The target is methyltransferase type 11 from Rhodomicrobium.

Target sequence: MYDDVTHLRDFYASPLGQHARRIIAHRVRARWDNVSGLDVVGLGYAAPYLRIFSGEARTTAALMPYRQGAVQWPSEGPFRAALVSDTELPMRDKSVDCVLVVHGLEHVDARHNYLREIWRVLMPHGRLILVAPNRRGAWARFESTPFGHGRPYSLRQMEDLLRDALFEPVGVTPCLFAPPFRARYLPFAATAWERAGAGLWPAFAGVLIVEAVKLAYAEIRVSVKKPAFASMPALNGGLSPARRHPDDGGKPRSPAFRDPLGD

Starting nanobody, numbered sequentially along the chain: QVKLEESGGGLVQAGGSLRLSCAASGSVSSILAMGWFRQAPGKEREFVADIKWSDNKPYYADSVKGRFTIYRDNYKNTVYLQMNSLKPEDTAVYYCNALNRRTGRSYWGQGTQVTVSS

Modelled complex:
Amino acid sequence: MYDDVTHLRDFYASPLGQHARRIIAHRVRARWDNVSGLDVVGLGYAAPYLRIFSGEARTTAALMPYRQGAVQWPSEGPFRAALVSDTELPMRDKSVDCVLVVHGLEHVDARHNYLREIWRVLMPHGRLILVAPNRRGAWARFESTPFGHGRPYSLRQMEDLLRDALFEPVGVTPCLFAPPFRARYLPFAATAWERAGAGLWPAFAGVLIVEAVKLAYAEIRVSVKKPAFASMPALNGGLSPARRHPDDGGKPRSPAFRDPLGD
Amino acid sequence: QVKLEESGGGLVQAGGSLRLSCAASGSVSSILAMGWFRQAPGKEREFVADIKWSDNKPYYADSVKGRFTIYRDNYKNTVYLQMNSLKPEDTAVYYCNALNRRTGRSYWGQGTQVTVSS
Repeated sequence: MYDDVTHLRDFYASPLGQHARRIIAHRVRARWDNVSGLDVVGLGYAAPYLRIFSGEARTTAALMPYRQGAVQWPSEGPFRAALVSDTELPMRDKSVDCVLVVHGLEHVDARHNYLREIWRVLMPHGRLILVAPNRRGAWARFESTPFGHGRPYSLRQMEDLLRDALFEPVGVTPCLFAPPFRARYLPFAATAWERAGAGLWPAFAGVLIVEAVKLAYAEIRVSVKKPAFASMPALNGGLSPARRHPDDGGKPRSPAFRDPLGD
Repeated sequence: QVKLEESGGGLVQAGGSLRLSCAASGSVSSILAMGWFRQAPGKEREFVADIKWSDNKPYYADSVKGRFTIYRDNYKNTVYLQMNSLKPEDTAVYYCNALNRRTGRSYWGQGTQVTVSS
């Protein structure tokens, strides 16, 4: 289940939490090095990581789970945070360019539906980054940090979940190799820990950062609402999509499953 | 590292046809998908169509389904958008987009103007 939002806030105020934030934010920024004109949304407790995009992105918003609770974000300026359910986001289809999930996936029971709802709100070619505790890492074993809470994942599990939800994984960054209890060393040795871990024990990273993209060609598994009797006499042939080569001037069949929530 | 060169835009009467093309060069082995987005004046950029590089499966926005066809030349790393039954609402700058498999980045062309007169 989700951590309380005050525990998450207090963690990120601590030296250990600031170390984790710096390492993870650096890797997220390397993946998303230009978000000018883009809409960026954070899910779970992603607010500490969205600051790197404020002022650059067209919009930033922190969407926090009801069961976690919400804090005001940003602390100054217009309020851009909201409480949301895991499976019903308040954005319309194909409206968001980038989604960052931190302290989210590991706390969700209906993981497929969670990812499918993210898929719905993303633009075609939209980008998703998932940050989750690594099953093989030390941070997943230490309940003193929020990364020790929830279900940890292997890389294969995350990739399988993403593909099942019609995402294509495009990158993996294991990071956070320093032990989760040696905060006093971290400011002086952070790069050394990350380099040593990446070279000597990459499988034991504290977290996995997995990026995936929404591919527009993915088949949409939306149940077709069948109209009552108005559609039955003529429609089975009319509901089949037709693929057409470029020199064909005819009309294709409409997809039969677009509903008022979709475009 | 991927460079996109667009062509085929222009002025056409309503009901007419145009074919856009986009040639990719550079690190083309890393292309995951290529396609087209468009932006009308004062509006947000919107998705039009794309094609997956590995299996040539196309996908279309609902607003263009049945009128537009996307296809690819496997040998030239070139994507074509055949636009039939054009409407004044299709007037926009059309941007080629290539999605990189390894980095997840989008690469964009410079855009080509399509104007549909009534």

Nothing here is measured in a lab: both the structures and the effect of each change come from computer prediction.

Q: What happens when the binder's CDR2 takes Y to L at position 59?

A: The variant underperforms the starting design in silico by a wide margin. Y59 lies against target residues A216, Y217 and I220, whereas with leucine the binder cannot be placed reliably. Leucine lacks both the ring and the polar tip, so hydrophobicity alone may not be enough here.

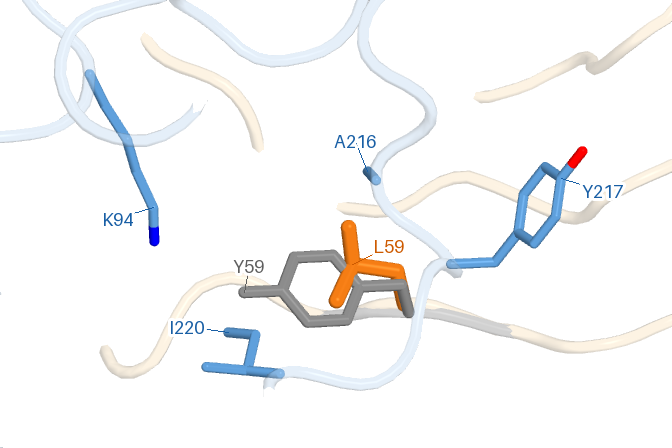
Y to L at position 59 near target A216, Y217 and I220, with the old side chain gray, the new one orange and target residues blue. In every panel, a dashed line is a polar contact in that particular model; only those that persist from model to model count as bonds in the text.

Q: How does L to V at position 32, in CDR1, compare?

A: Predicted binding is much weaker. The binder's L32 rests on target E168 and L215, and the valine variant has no dependable pose. Valine is shorter and branches next to the backbone, so it may fit this patch less well. The starting design remains the incumbent, the best so far.

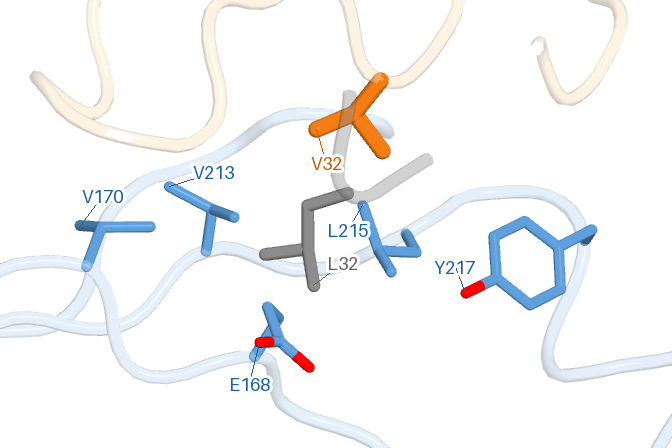
L to V at position 32, with target E168, V170, V213, L215 and Y217.

Q: What does R to Y at position 102 do in CDR3?

A: The change is computed to be favorable, and this variant becomes the incumbent. The binder's R102 only grazes target R31, V170 and G171, while Y102 makes a backbone hydrogen bond to R31. The binder also shifts, bringing its Y59 against target A218. Removing a positive charge near a target arginine may let the loop settle, since the new bond does not use the ring itself.

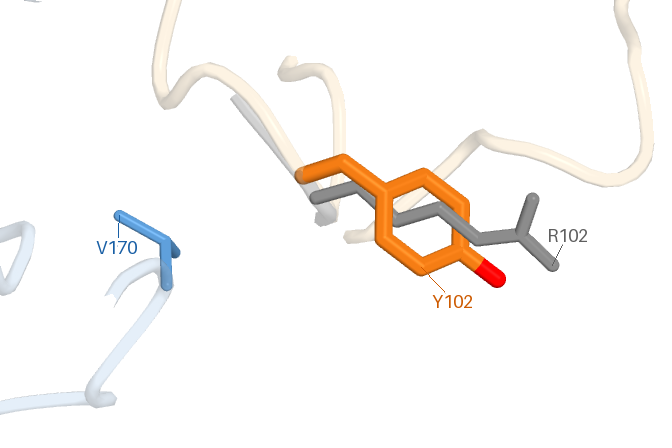
R to Y at position 102, beside target V170.

Q: What about R to K at position 105, also in CDR3?

A: The calculation favors it, and K105 is carried forward with Y102. Both arginine and lysine form a salt bridge with target D33, so the charge pairing survives as the pose shifts. Lysine's smaller charged group may be easier to accommodate, but the contacts give no clear reason for the gain.

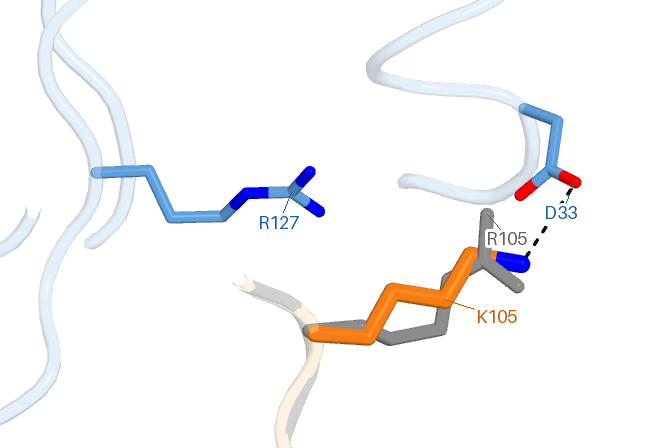
R to K at position 105, with target D33 and R127.

Q: How does CDR1 respond to L to I at position 32 together with A to V at position 33?

A: The pair is strongly disfavored by the calculation. In the incumbent, L32 leans on target L215, and A33 makes only glancing contact with target H125 and L215. The variant yields no trustworthy complex. Adjacent side chains that both branch near the backbone could crowd the loop, though this variant cannot separate their effects.

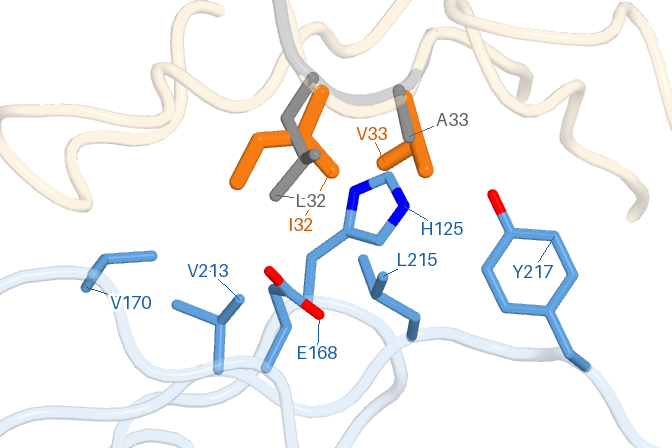
L to I at position 32 and A to V at position 33, near target H125, E168 and L215.

Q: What follows from Y to Q at position 59?

A: This variant outperforms the incumbent in silico and replaces it. The binder's Y59 lies along target A216, Y217 and A218. In a shifted pose, Q59 still sits against A216 and Y217 and also hydrogen bonds to their backbone. An amide can both donate and accept hydrogen bonds, which probably suits the exposed main chain of this target loop. Leucine, though similar in size, offers neither.

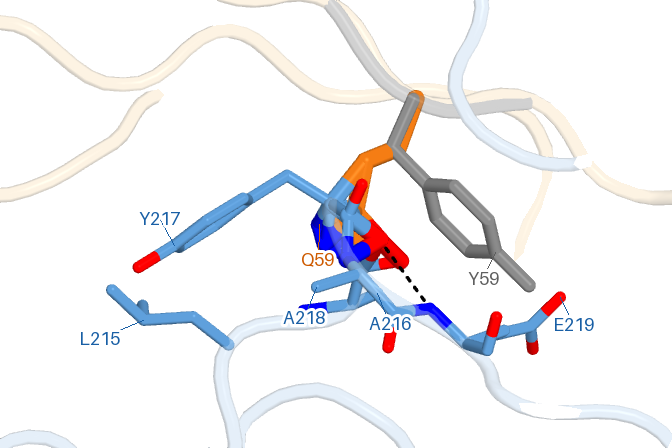
Y to Q at position 59, alongside target L215 through E219.

Q: What is the effect of L to I at position 32 by itself?

A: It is computed to be highly unfavorable. The binder's L32 touches both target E168 and L215, but I32 keeps only L215. The two side chains are isomers, so shape is the likely issue: in this setting, moving the branch seems to cost the reach to E168. Leucine stays in the incumbent.

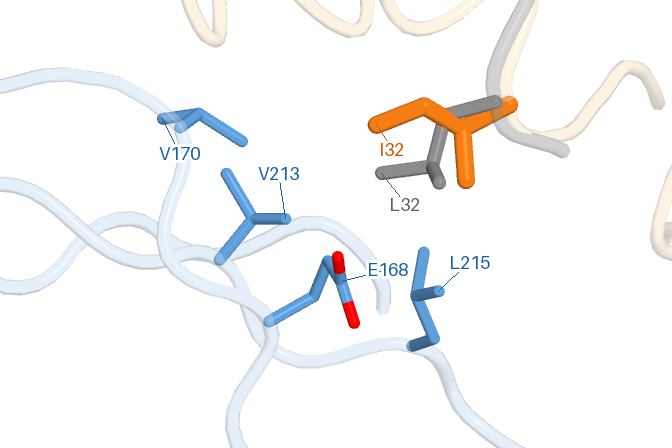
L to I at position 32, with target E168, V170, V213 and L215.

Q: How does the binder fare with D to V at position 50 in CDR2 and K to Y at position 105 in CDR3?

A: Predicted binding is far weaker. The incumbent's D50 hydrogen bonds to target H125 and its K105 pairs with target D33, while the variant finds no reliable placement. Valine's side chain cannot hydrogen bond, and tyrosine has no positive charge to offer. Either loss, or both, could be responsible.

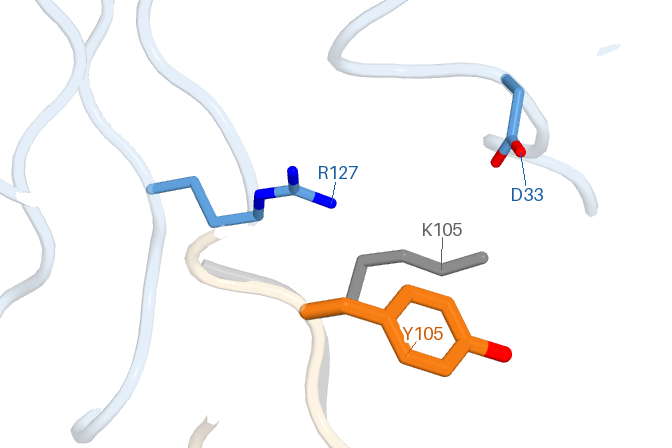
K to Y at position 105, with target D33 and R127.

Q: What comes of two CDR3 changes, N to T at position 97 and Y to K at position 102?

A: The variant underperforms badly in silico. The binder's N97 hydrogen bonds to target H125, which the shorter threonine hardly reaches. K102 only brushes target R31 and V170, without the backbone bond that Y102 makes to R31. The pose shifts, and the binder's framework residue F37 leaves H125 too. A positive charge near R31 may again be unwelcome, but its effect cannot be separated from the weakened hold on H125.

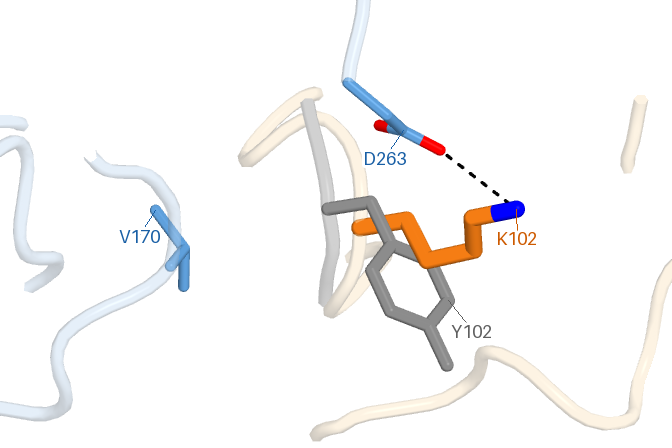
Y to K at position 102, with target V170 and D263.

Q: What if L to F at position 32 in CDR1 is combined with G to A at position 104 in CDR3?

A: The calculation disfavors this heavily. In the incumbent, L32 meets target E168 and L215, and G104 makes a backbone hydrogen bond to target R127. The variant cannot be positioned with any certainty. Phenylalanine may be too bulky for the leucine's place, and even a methyl group could disturb a close backbone approach at 104. Neither change is isolated here.

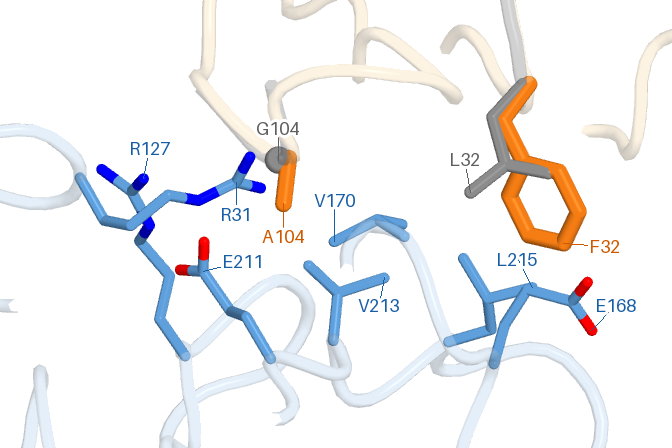
L to F at position 32 and G to A at position 104, with target R127, E168 and L215 among the neighbors.

Q: Where does L to I at position 32 lead when paired with L to V at position 99 in CDR3?

A: Predicted binding is stronger, and both changes enter the incumbent. I32 now touches target E168 and L215, as leucine does. The binder's L99 contacts target H125 and V213, whereas V99 keeps only H125, and the binder's F37 gains contact with target M123.

Since isoleucine alone is highly unfavorable in the same background, V99 changes the result, perhaps by making room for I32 to seat properly. V99 is not tested alone, so the gain belongs to the pair.

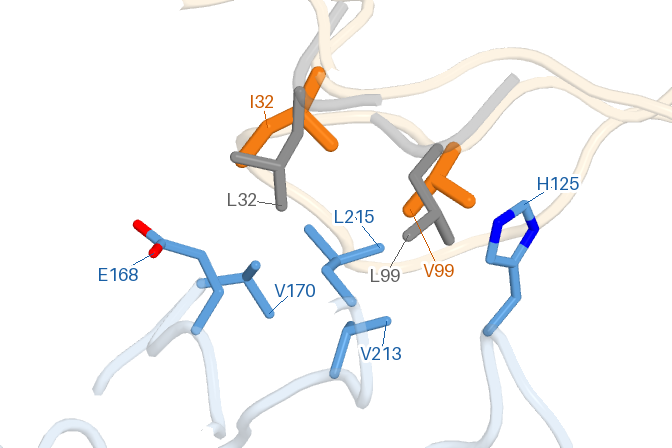
L to I at position 32 and L to V at position 99, with target H125, E168, V213 and L215.

Q: How is V to E at position 99 received?

A: It is computed to be very unfavorable. The binder's V99 nestles against target H125, and glutamate leaves the complex without a credible pose. With the target's hydrophobic V213 and L215 nearby, a carboxylate would probably lose its surrounding water and get little in return.

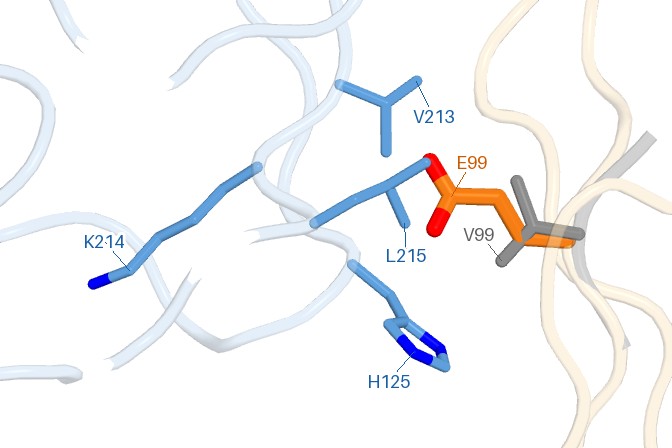
V to E at position 99, near target H125, V213, K214 and L215.

Q: What results from N to G at position 100 plus G to L at position 104, both in CDR3?

A: The variant falls far below the incumbent in silico. The binder's N100 has no lasting target contact, while G100 makes a backbone hydrogen bond to target R127. L104 gives up glycine's backbone bond to R127 and instead presses against target W32, V35, L38, C98 and R127.

The pose shifts. Binder K52 gains a salt bridge to target E168, binder V99 reaches target L215, and binder R101 gains a backbone bond to target R31. Meanwhile, the binder's I32, F37 and E44 lose target E168, M123 and R58 respectively, the last a salt bridge. The new contacts apparently do not make up for the arrangement they displace.

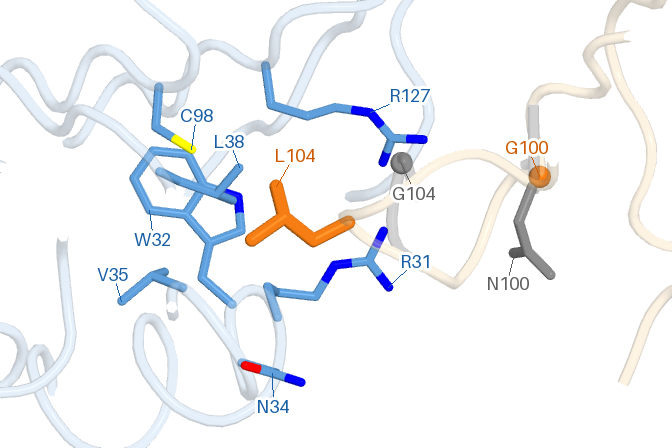
G to L at position 104 and N to G at position 100, with target R31, W32, V35, L38, C98 and R127.

Q: How do N to Q at position 97 and Y to S at position 102 perform together?

A: They are disfavored by a large margin in the calculation. The binder's Q97 keeps asparagine's hydrogen bond to target H125 and adds packing there, but S102 scarcely meets target R31 and lacks tyrosine's backbone bond. As the pose shifts, binder R101 gains a hydrogen bond to the backbone of target P169. However, binder I32 loses target E168, binder D50 stops packing on target Y217, and binder T103 loses its backbone bond to target R127. Either the longer amide or the missing ring could be unsettling CDR3.

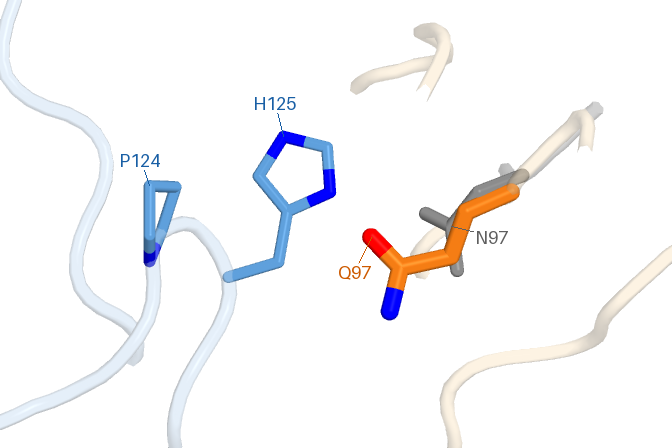
N to Q at position 97, with target P124 and H125.

Q: What does R to G at position 101 in CDR3 bring?

A: Predicted binding is weaker. Arginine and glycine alike only skim target V170, so direct contacts explain little. Elsewhere, the binder's I32 loses contact with target E168. Glycine may loosen the loop and affect its neighbors indirectly. R101 is retained.

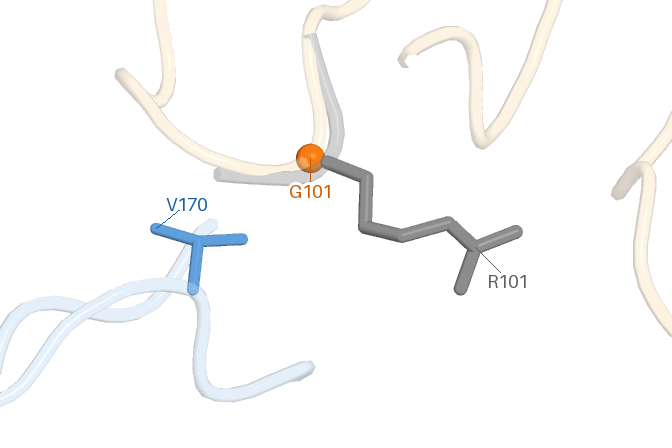
R to G at position 101, beside target V170.

Q: What is the outcome of G to D at position 104?

A: It underperforms severely in silico. The binder's G104 makes a backbone hydrogen bond to target R127, and the aspartate variant has no convincing pose, even with target arginines nearby as possible partners. Alanine and leucine here also occur in strongly disfavored variants, although with other changes. The simplest inference is that this backbone approach leaves little room for a side chain.

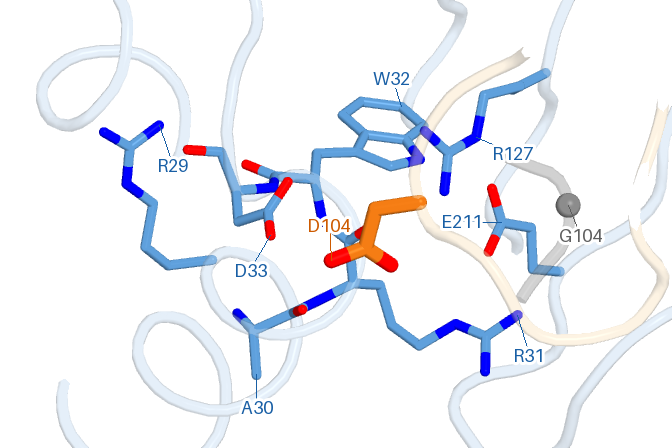
G to D at position 104, with target R31, D33, R127 and E211 among the surrounding residues.

The best design overall is the incumbent formed by the paired changes at positions 32 and 99. It carries I32, Q59, V99, Y102 and K105, far outperforms the starting design in silico, and has a confidently predicted interface.

Final sequence: QVKLEESGGGLVQAGGSLRLSCAASGSVSSIIAMGWFRQAPGKEREFVADIKWSDNKPQYADSVKGRFTIYRDNYKNTVYLQMNSLKPEDTAVYYCNAVNRYTGKSYWGQGTQVTVSS

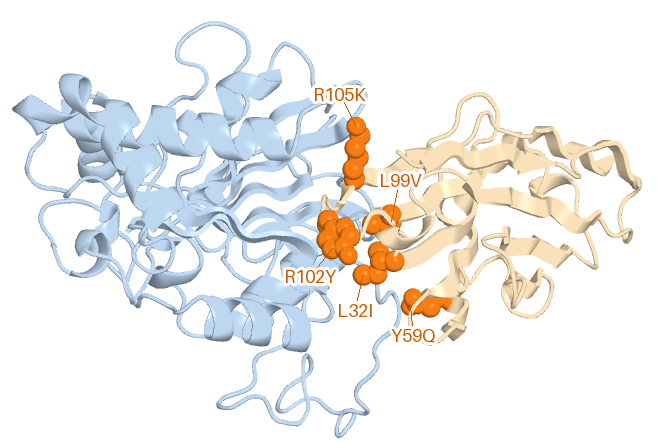
The final complex, with the target pale blue, the binder pale orange and the side chains that differ from the start as orange spheres.

For this target, the predictions favor surrounding H125 with both polar and nonpolar partners. The binder's D50 and N97 hydrogen bond to it, while F37 and a small hydrophobic V99 pack against it. Along the target's L215 to Y217 loop, they favor an amide at binder position 59, which in the final model bonds to the backbone of L215 and Y217. Binder F47 and D50 also contact Y217. Binder position 32 does best with an aliphatic side chain that reaches target E168 and L215, with isoleucine favored only alongside V99.

In CDR3, the predictions favor Y102, T103 and G104 making backbone hydrogen bonds to target R31 and R127. Salt bridges join binder K105 to target D33 and binder E44 to target R58.

The changes to avoid, by these calculations, are leucine at binder position 59, valine at 32, glutamate at 99, glycine at 101, and aspartate or probably any other side chain at 104. Replacing D50, N97 or Y102 also looks risky, though that evidence comes only from paired changes.